Binding a protein surface that mixes hydrocarbon, aromatic and charged side chains is a problem of chemical bookkeeping. Burying nonpolar groups pays only if their shapes fit, and every polar group taken out of water needs a new partner. Here the problem is posed by a DUF5105 domain-containing protein from Bacillus, whose sequence below may represent a single domain, and the binder is a 70-residue minibinder. All structures and binding effects described come from computation, and none from experiment.

Target sequence: MSKLTGEDGKQFNEAMAEKVRKAVLYNYEGVSSITEESVDNYFKNFKEAIRQKVKFETNVVYIDGEGKTAGVEIKSKPILISSLRTKVEDEQKRILSENPSISNPKLIKQLHDYSSSILLEAEISSTEESVRVDMYNKGDDKWHINGEDITKLPRILYKP

Starting binder: RRVRLVYRSFESLEELDRFMREKKRRFLRRRGFPPDDPEGLRRANRNFPLLPLPSYGDDKIYGPYLEIED

Each mutant is built from, and compared with, the best design so far, called the reference. Swaps always refer to binder residues. The first reference is the starting binder, which cannot be placed on the target with any certainty.

## Mutant 1

On this prediction, Leu50Ile leaves binding about the same. The swap, in the binder's second strand, moves a branch closer to the backbone without changing size or hydrophobicity. Neither version settles into a reliable position, so there are no contacts to compare, and Leu50 stays.

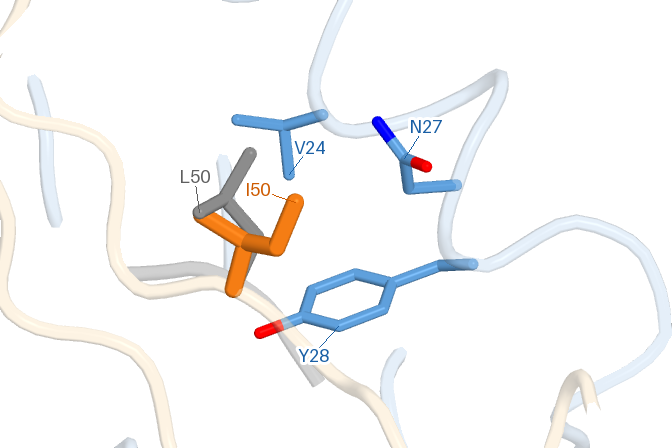
Leu50Ile near target Val24, Asn27 and Tyr28, with the old side chain in gray, the new one in orange and target residues in blue. The close-ups each come from a single predicted structure, whose polar contacts are dashed; some don't hold up in repeat predictions, and the text doesn't count them.

## Mutant 2

Given Arg2Asn and Asn45Leu, the mutant is expected to fall short of the reference in binding. The first strand loses a positive charge, and the second helix trades an amide for hydrocarbon. With placement uncertain before and after, contacts cannot explain the decline, and both swaps are dropped.

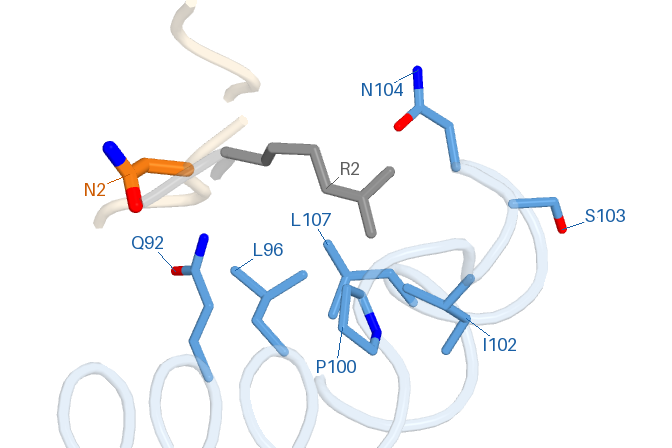
Arg2Asn with target residues including Gln92, Ile102, Asn104 and Leu107.

## Mutant 3

With Tyr56Leu applied, predicted binding is roughly maintained. An aromatic ring and its hydroxyl give way to a smaller aliphatic group in the third strand. The binder still lacks a dependable position, so this says little about what the site prefers. The reference is unchanged.

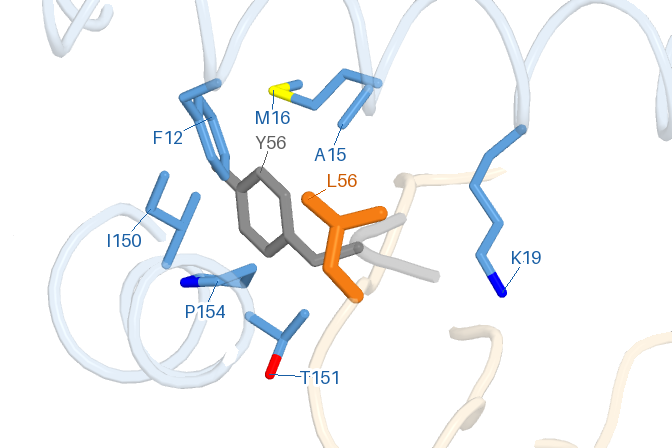
Tyr56Leu with target residues including Phe12, Met16, Ile150 and Pro154.

## Mutant 4

The computed effect of Pro49Ala on binding is favorable. The binder now takes up a defined position, with Ala49 of the second strand resting against target Ile34. Proline restricts the backbone and has no amide hydrogen to donate, so alanine may let this strand adopt a more suitable shape while still presenting a small nonpolar group. This mutant becomes the reference.

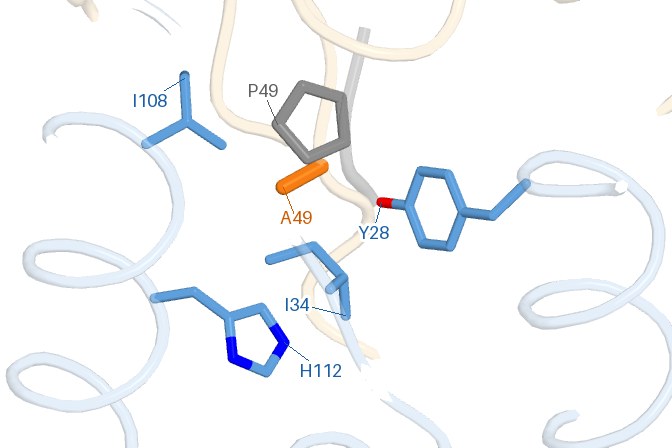
Pro49Ala beside target Tyr28, Ile34, Ile108 and His112.

## Mutant 5

With Arg1Tyr, Arg2Tyr and Asn45Ile, the modelled binder holds the target far less firmly. In the reference, Arg1 forms a salt bridge with target Glu89. Arg2 hydrogen-bonds to target Gln92, Asn104 and the Ile102 backbone and lies against Leu107, while Asn45 bonds to the backbone of target Glu29.

The mutant can no longer be placed reliably. Tyrosine cannot form the salt bridge and isoleucine has no side-chain donor, so lost polar anchoring is a plausible cause, although the swaps cannot be separated. None is kept.

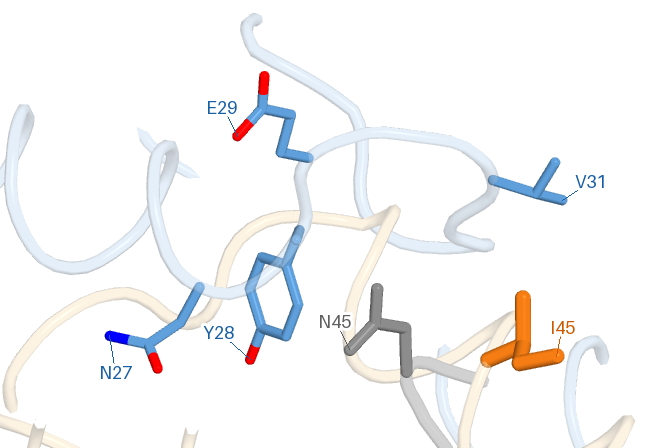
Asn45Ile near target Asn27, Tyr28, Glu29 and Val31, with the mutant laid onto the earlier design's pose.

## Mutant 6

Arg46Glu makes predicted binding deteriorate relative to the reference. Both side chains touch target Pro105 from the second helix, so the local contact does not explain the cost of reversing the charge. Farther away, binder Arg1 leaves target Glu89 for the backbone of Pro100 and Ile102, and binder Arg2 loses its bonds to target Gln92 and Ile102. Arg46 stays.

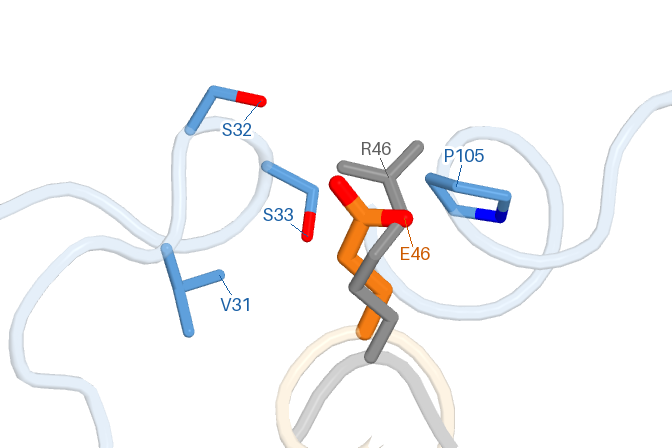
Arg46Glu beside target Val31, Ser32, Ser33 and Pro105.

## Mutant 7

On this prediction, Tyr56Leu together with Leu66Gln weakens binding. Tyr56 has been covering target Phe12, Met16, Ile150, Thr151 and Pro154, while Leu66, in the fourth strand, meets target Leu111 and His112. The mutant loses its defined position. A smaller side chain at 56 or a polar amide against Leu111 could each contribute, and the earlier neutral result for Tyr56Leu, in a binder of uncertain placement, does not settle the matter. Both swaps are discarded.

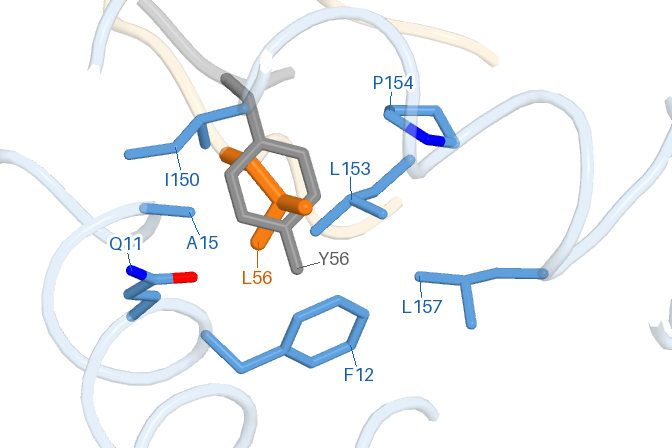
Tyr56Leu with target residues including Phe12, Ile150, Pro154 and Leu157.

## Mutant 8

Given Tyr62Phe, the mutant is expected to roughly equal the reference in binding. The fourth-strand ring keeps its contacts with target Tyr158 and Pro160 and also reaches Ile81. Binder Leu5 gains contact with target Arg85, while binder Arg1 loses its salt bridge. The hydroxyl appears dispensable, but removing it brings no clear benefit, so Tyr62 remains.

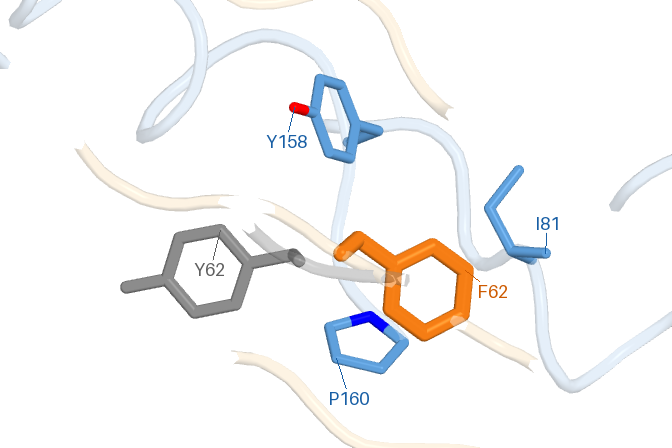
Tyr62Phe beside target Ile81, Tyr158 and Pro160.

## Mutant 9

With Asp17Ala and Phe48Pro applied, predicted binding is greatly reduced. Asp17, in the first helix, has been touching target Tyr26, and Phe48 only grazes target Tyr28 and Ile108. These modest contacts hardly account for a mutant that no longer finds a reliable position. Proline may distort the second strand, though its effect is not isolated here. The reference stands.

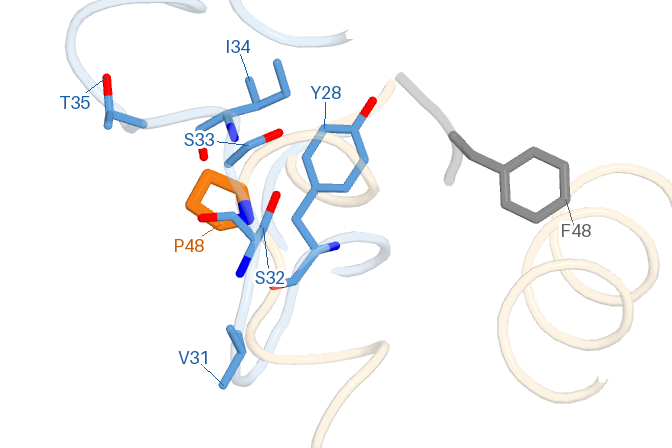
Phe48Pro near target Tyr28, Val31 and Ile34, with the mutant laid onto the earlier design's pose.

## Mutant 10

The computed effect of Leu53Met, Ser55Tyr and Pro64Leu is favorable for binding, and the binder shifts on the target. Loop residue Leu53 lay against target Phe46, Ile81 and Tyr158, whereas Met53 meets Ile81 and Arg85. In the third strand, Ser55 only skimmed target Met16, Val20 and Tyr158, but Tyr55 makes substantial contact with Tyr158. Position 64, in the fourth strand, stays marginal, moving from target Ile81 to Val88.

Binder Arg1 again exchanges target Glu89 for the Pro100 and Ile102 backbone, so that exchange alone does not predict the outcome. The added aromatic surface may help, but the gain belongs to all three swaps together, and they enter the reference.

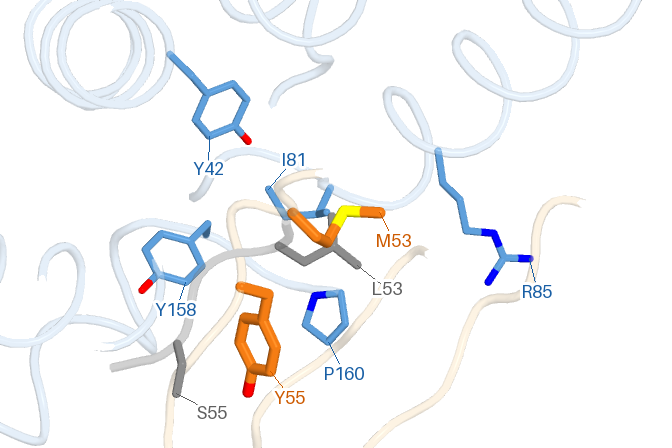
Leu53Met and Ser55Tyr near target Tyr42, Ile81, Arg85 and Tyr158, with the old binder laid onto the new pose.

## Mutant 11

With Leu51Trp and Pro52Phe, the modelled binder grips the target much less firmly. In this loop, Leu51 lightly brushes target Tyr28, Val88, Ile108, Leu111 and His112, and Pro52 nestles against target Val24, Tyr42 and His112. With the aromatic replacements, placement becomes uncertain. The rings may be too bulky, or the loop may need proline's rigidity. Neither swap is retained.

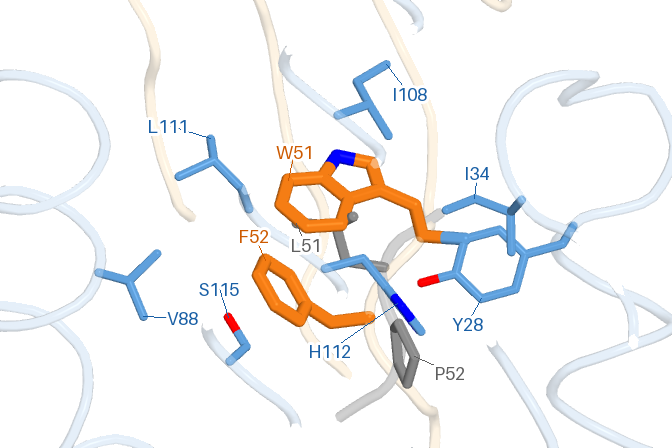
Leu51Trp and Pro52Phe with target residues including Tyr28, Val88, Leu111 and His112.

## Mutant 12

Asp17Met with Tyr56Ile improves predicted binding over the reference. Asp17 has no persistent partner in the current arrangement, whereas Met17 lays its flexible nonpolar chain against target Ala23 and Tyr26. Binder Leu13 also reaches Ala23.

Position 56 moves from target Met16 and Val20 to Tyr158 and Pro160. Binder Pro54 now touches target Tyr158, and binder Tyr55 trades its packing against that residue for a backbone hydrogen bond. Extra burial by the helix and a better-seated strand are both plausible explanations. The pair is carried forward.

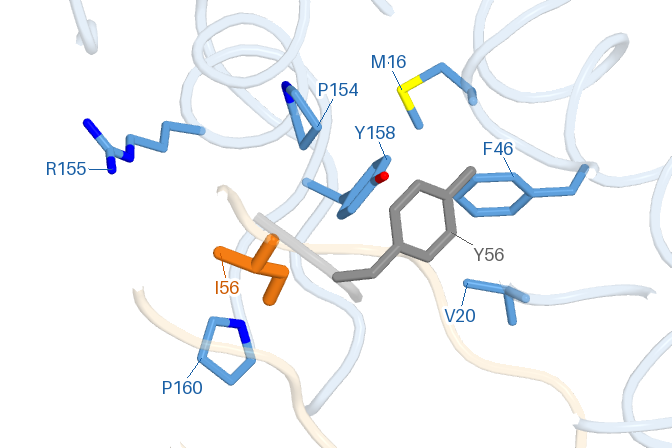
Tyr56Ile with target residues including Met16, Val20, Tyr158 and Pro160.

## Mutant 13

On this prediction, Leu5Gln, Phe48His and Leu66Phe make binding far weaker. Leu5, in the first strand, lay against target Val88 and Glu89, while Gln5 touches Arg85 and Val88 and hydrogen-bonds to Arg85. His48, like Phe48, makes only glancing contact around target Asn27. Phe66 keeps target Leu111 but exchanges Ile108 for Val88 and His112.

The binder shifts and gains some contacts, but its Val3, Met17 and Arg42 lose target Leu96, Tyr26 and Glu29, respectively. The new hydrogen bonds apparently do not repay the disruption. No single swap can be blamed, and all are dropped.

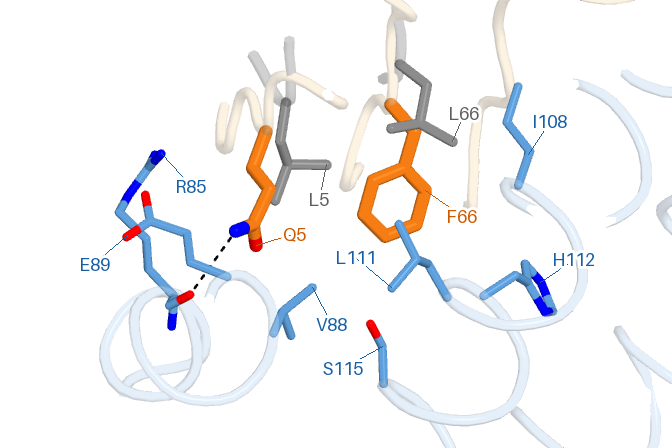
Leu5Gln and Leu66Phe with target residues including Arg85, Val88, Leu111 and His112.

## Mutant 14

Given Leu41Lys, the mutant is expected to fall far short of the reference in binding. Leu41, in the second helix, has no lasting target contact, while Lys41 touches target Tyr26 and forms a salt bridge with Glu29. However, binder Arg42 loses Glu29, binder Asn45 loses its bond to the Tyr26 backbone, and binder Asp58 leaves target Thr151. Lysine may displace its neighbors, or leucine may be needed to support the binder's own fold. Leu41 stays.

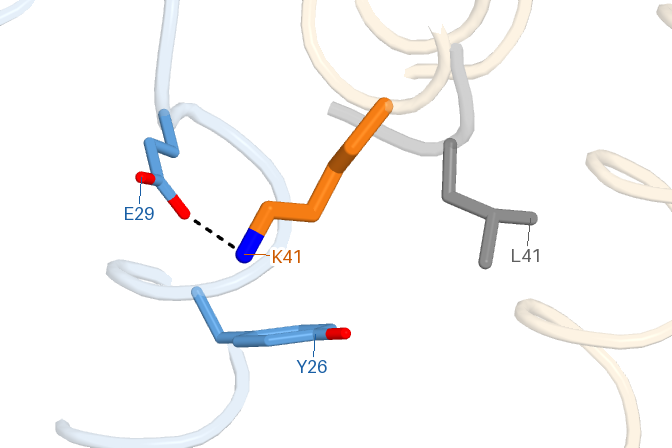
Leu41Lys beside target Tyr26 and Glu29.

## Mutant 15

With Gly57Tyr applied, predicted binding is enhanced. Gly57, in the third strand, makes only faint contact with target Thr151 and Pro154. Tyr57 spreads across target Pro154, Arg155, Tyr158 and Pro160, whose rings and guanidinium group suit an aromatic partner, which probably explains the gain. Binder Pro54 moves from target Phe46, Ile81 and Tyr158 to Val20 and Val24, and binder Leu5 gains target Gln92. This mutant becomes the reference.

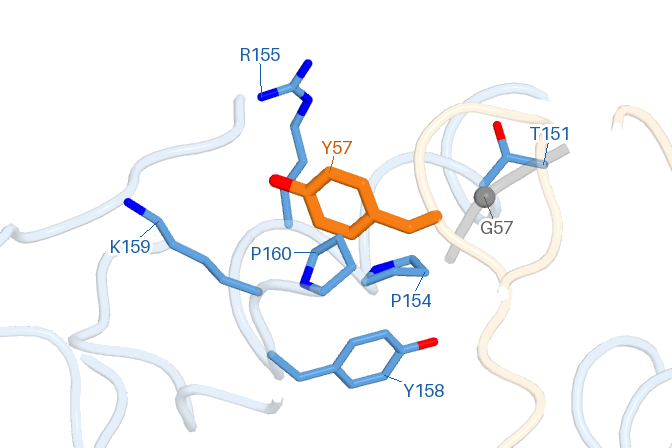
Gly57Tyr with target residues including Pro154, Arg155, Tyr158 and Pro160.

## Mutant 16

The computed effect of Arg46Glu on binding is detrimental in this reference too. Arg46 now donates a hydrogen bond to the backbone of target Gly30, which glutamate cannot do. Glu46 keeps the main-chain bond to target Asn104 and touches Pro105, but binder Arg42 loses target Glu29 and binder Pro52 loses target Phe43. Since the swap also cost binding without the Gly30 bond, a negative charge may simply be unwelcome here. Arg46 is retained.

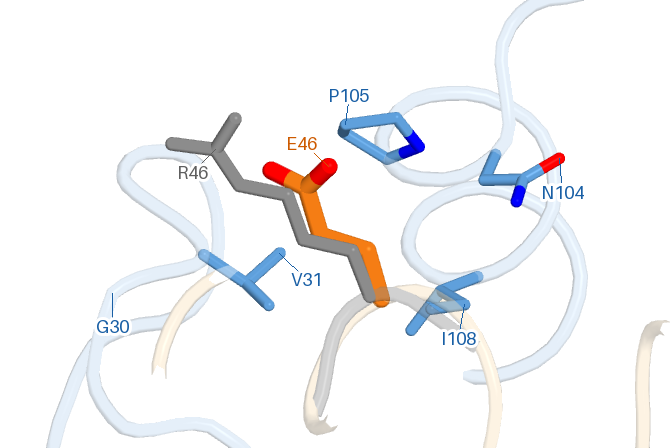
Arg46Glu beside target Gly30, Val31, Asn104 and Pro105.

## Mutant 17

With Tyr7Thr and Leu41Lys, the modelled binder holds the target far less firmly. Tyr7, in the first strand, spans target Arg85 and Pro160, whereas the shorter Thr7 scarcely reaches Arg85. Lys41 again contacts target Tyr26 and pairs with Glu29, and binder Tyr55 loses its hydrogen bond to target Tyr42. Leu41Lys alone was very costly earlier, so the contribution of Tyr7Thr is uncertain. Neither is kept.

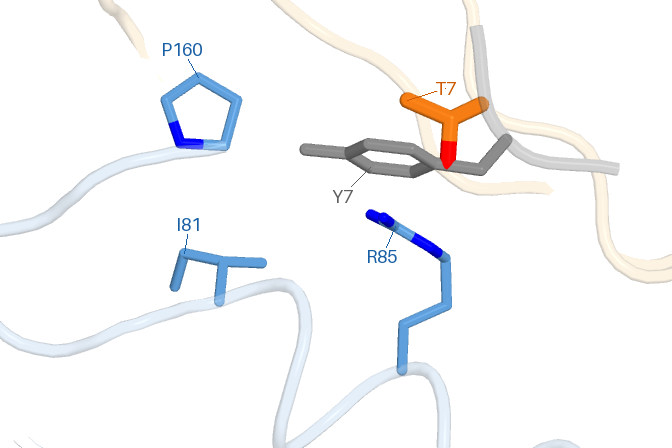
Tyr7Thr beside target Ile81, Arg85 and Pro160.

## The final design and its site

The best design is mutant 15, which carries Asp17Met, Pro49Ala, Leu53Met, Ser55Tyr, Tyr56Ile, Gly57Tyr and Pro64Leu. It is predicted to bind far better than the starting binder, with a well-defined interface.

Final binder: RRVRLVYRSFESLEELMRFMREKKRRFLRRRGFPPDDPEGLRRANRNFALLPMPYIYDDKIYGLYLEIED

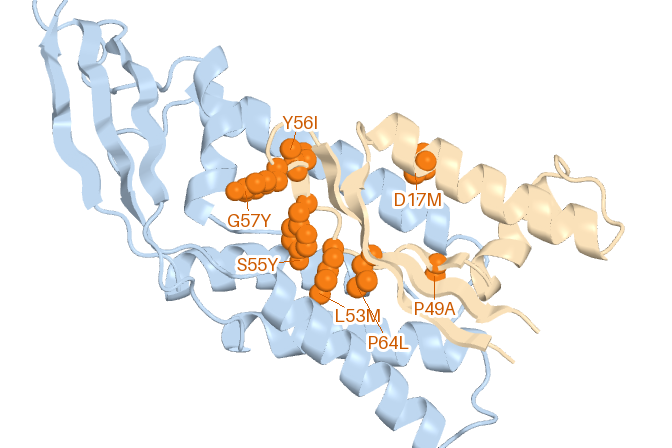
The whole final complex, with the target in pale blue, the binder in pale orange and side chains that differ from the start as orange spheres.

The predictions favor a largely nonpolar, aromatic face along binder positions 49 to 57. Small Ala49 sits against target Tyr28 and Ile108, and Leu50, Pro52 and Pro54 cluster around target Val24. Tyr55 meets target Phe46, Ile81 and Tyr158 and hydrogen-bonds to Tyr42, while Ile56 touches target Met16 and bonds through its backbone to Tyr158. Tyr57 covers the target's C-terminal patch beside a salt bridge from binder Asp58 to target Arg155. Of these choices, alanine at 49 and tyrosine at 57 have the support of single swaps.

Around that face, the modelled interface uses nonpolar side chains at binder positions 3, 5, 13, 17 and 66, and aromatic rings at 7 and 62. Hydrogen-bond donors secure its edges, with binder Arg1 reaching the target backbone at Pro100 and Ile102, Asn45 at Tyr26 and Glu29, and Arg46 at Gly30.

The predictions most clearly disfavor proline at 49, glutamate at 46 and lysine at 41, despite the salt bridge that lysine makes. Combined swaps also suggest caution with proline at 48, bulky rings at 51 and 52, hydrocarbon at 45, and replacement of Leu5 or Leu66. Overall, they favor additions that cover more of the target's nonpolar surface while preserving the polar contacts around it.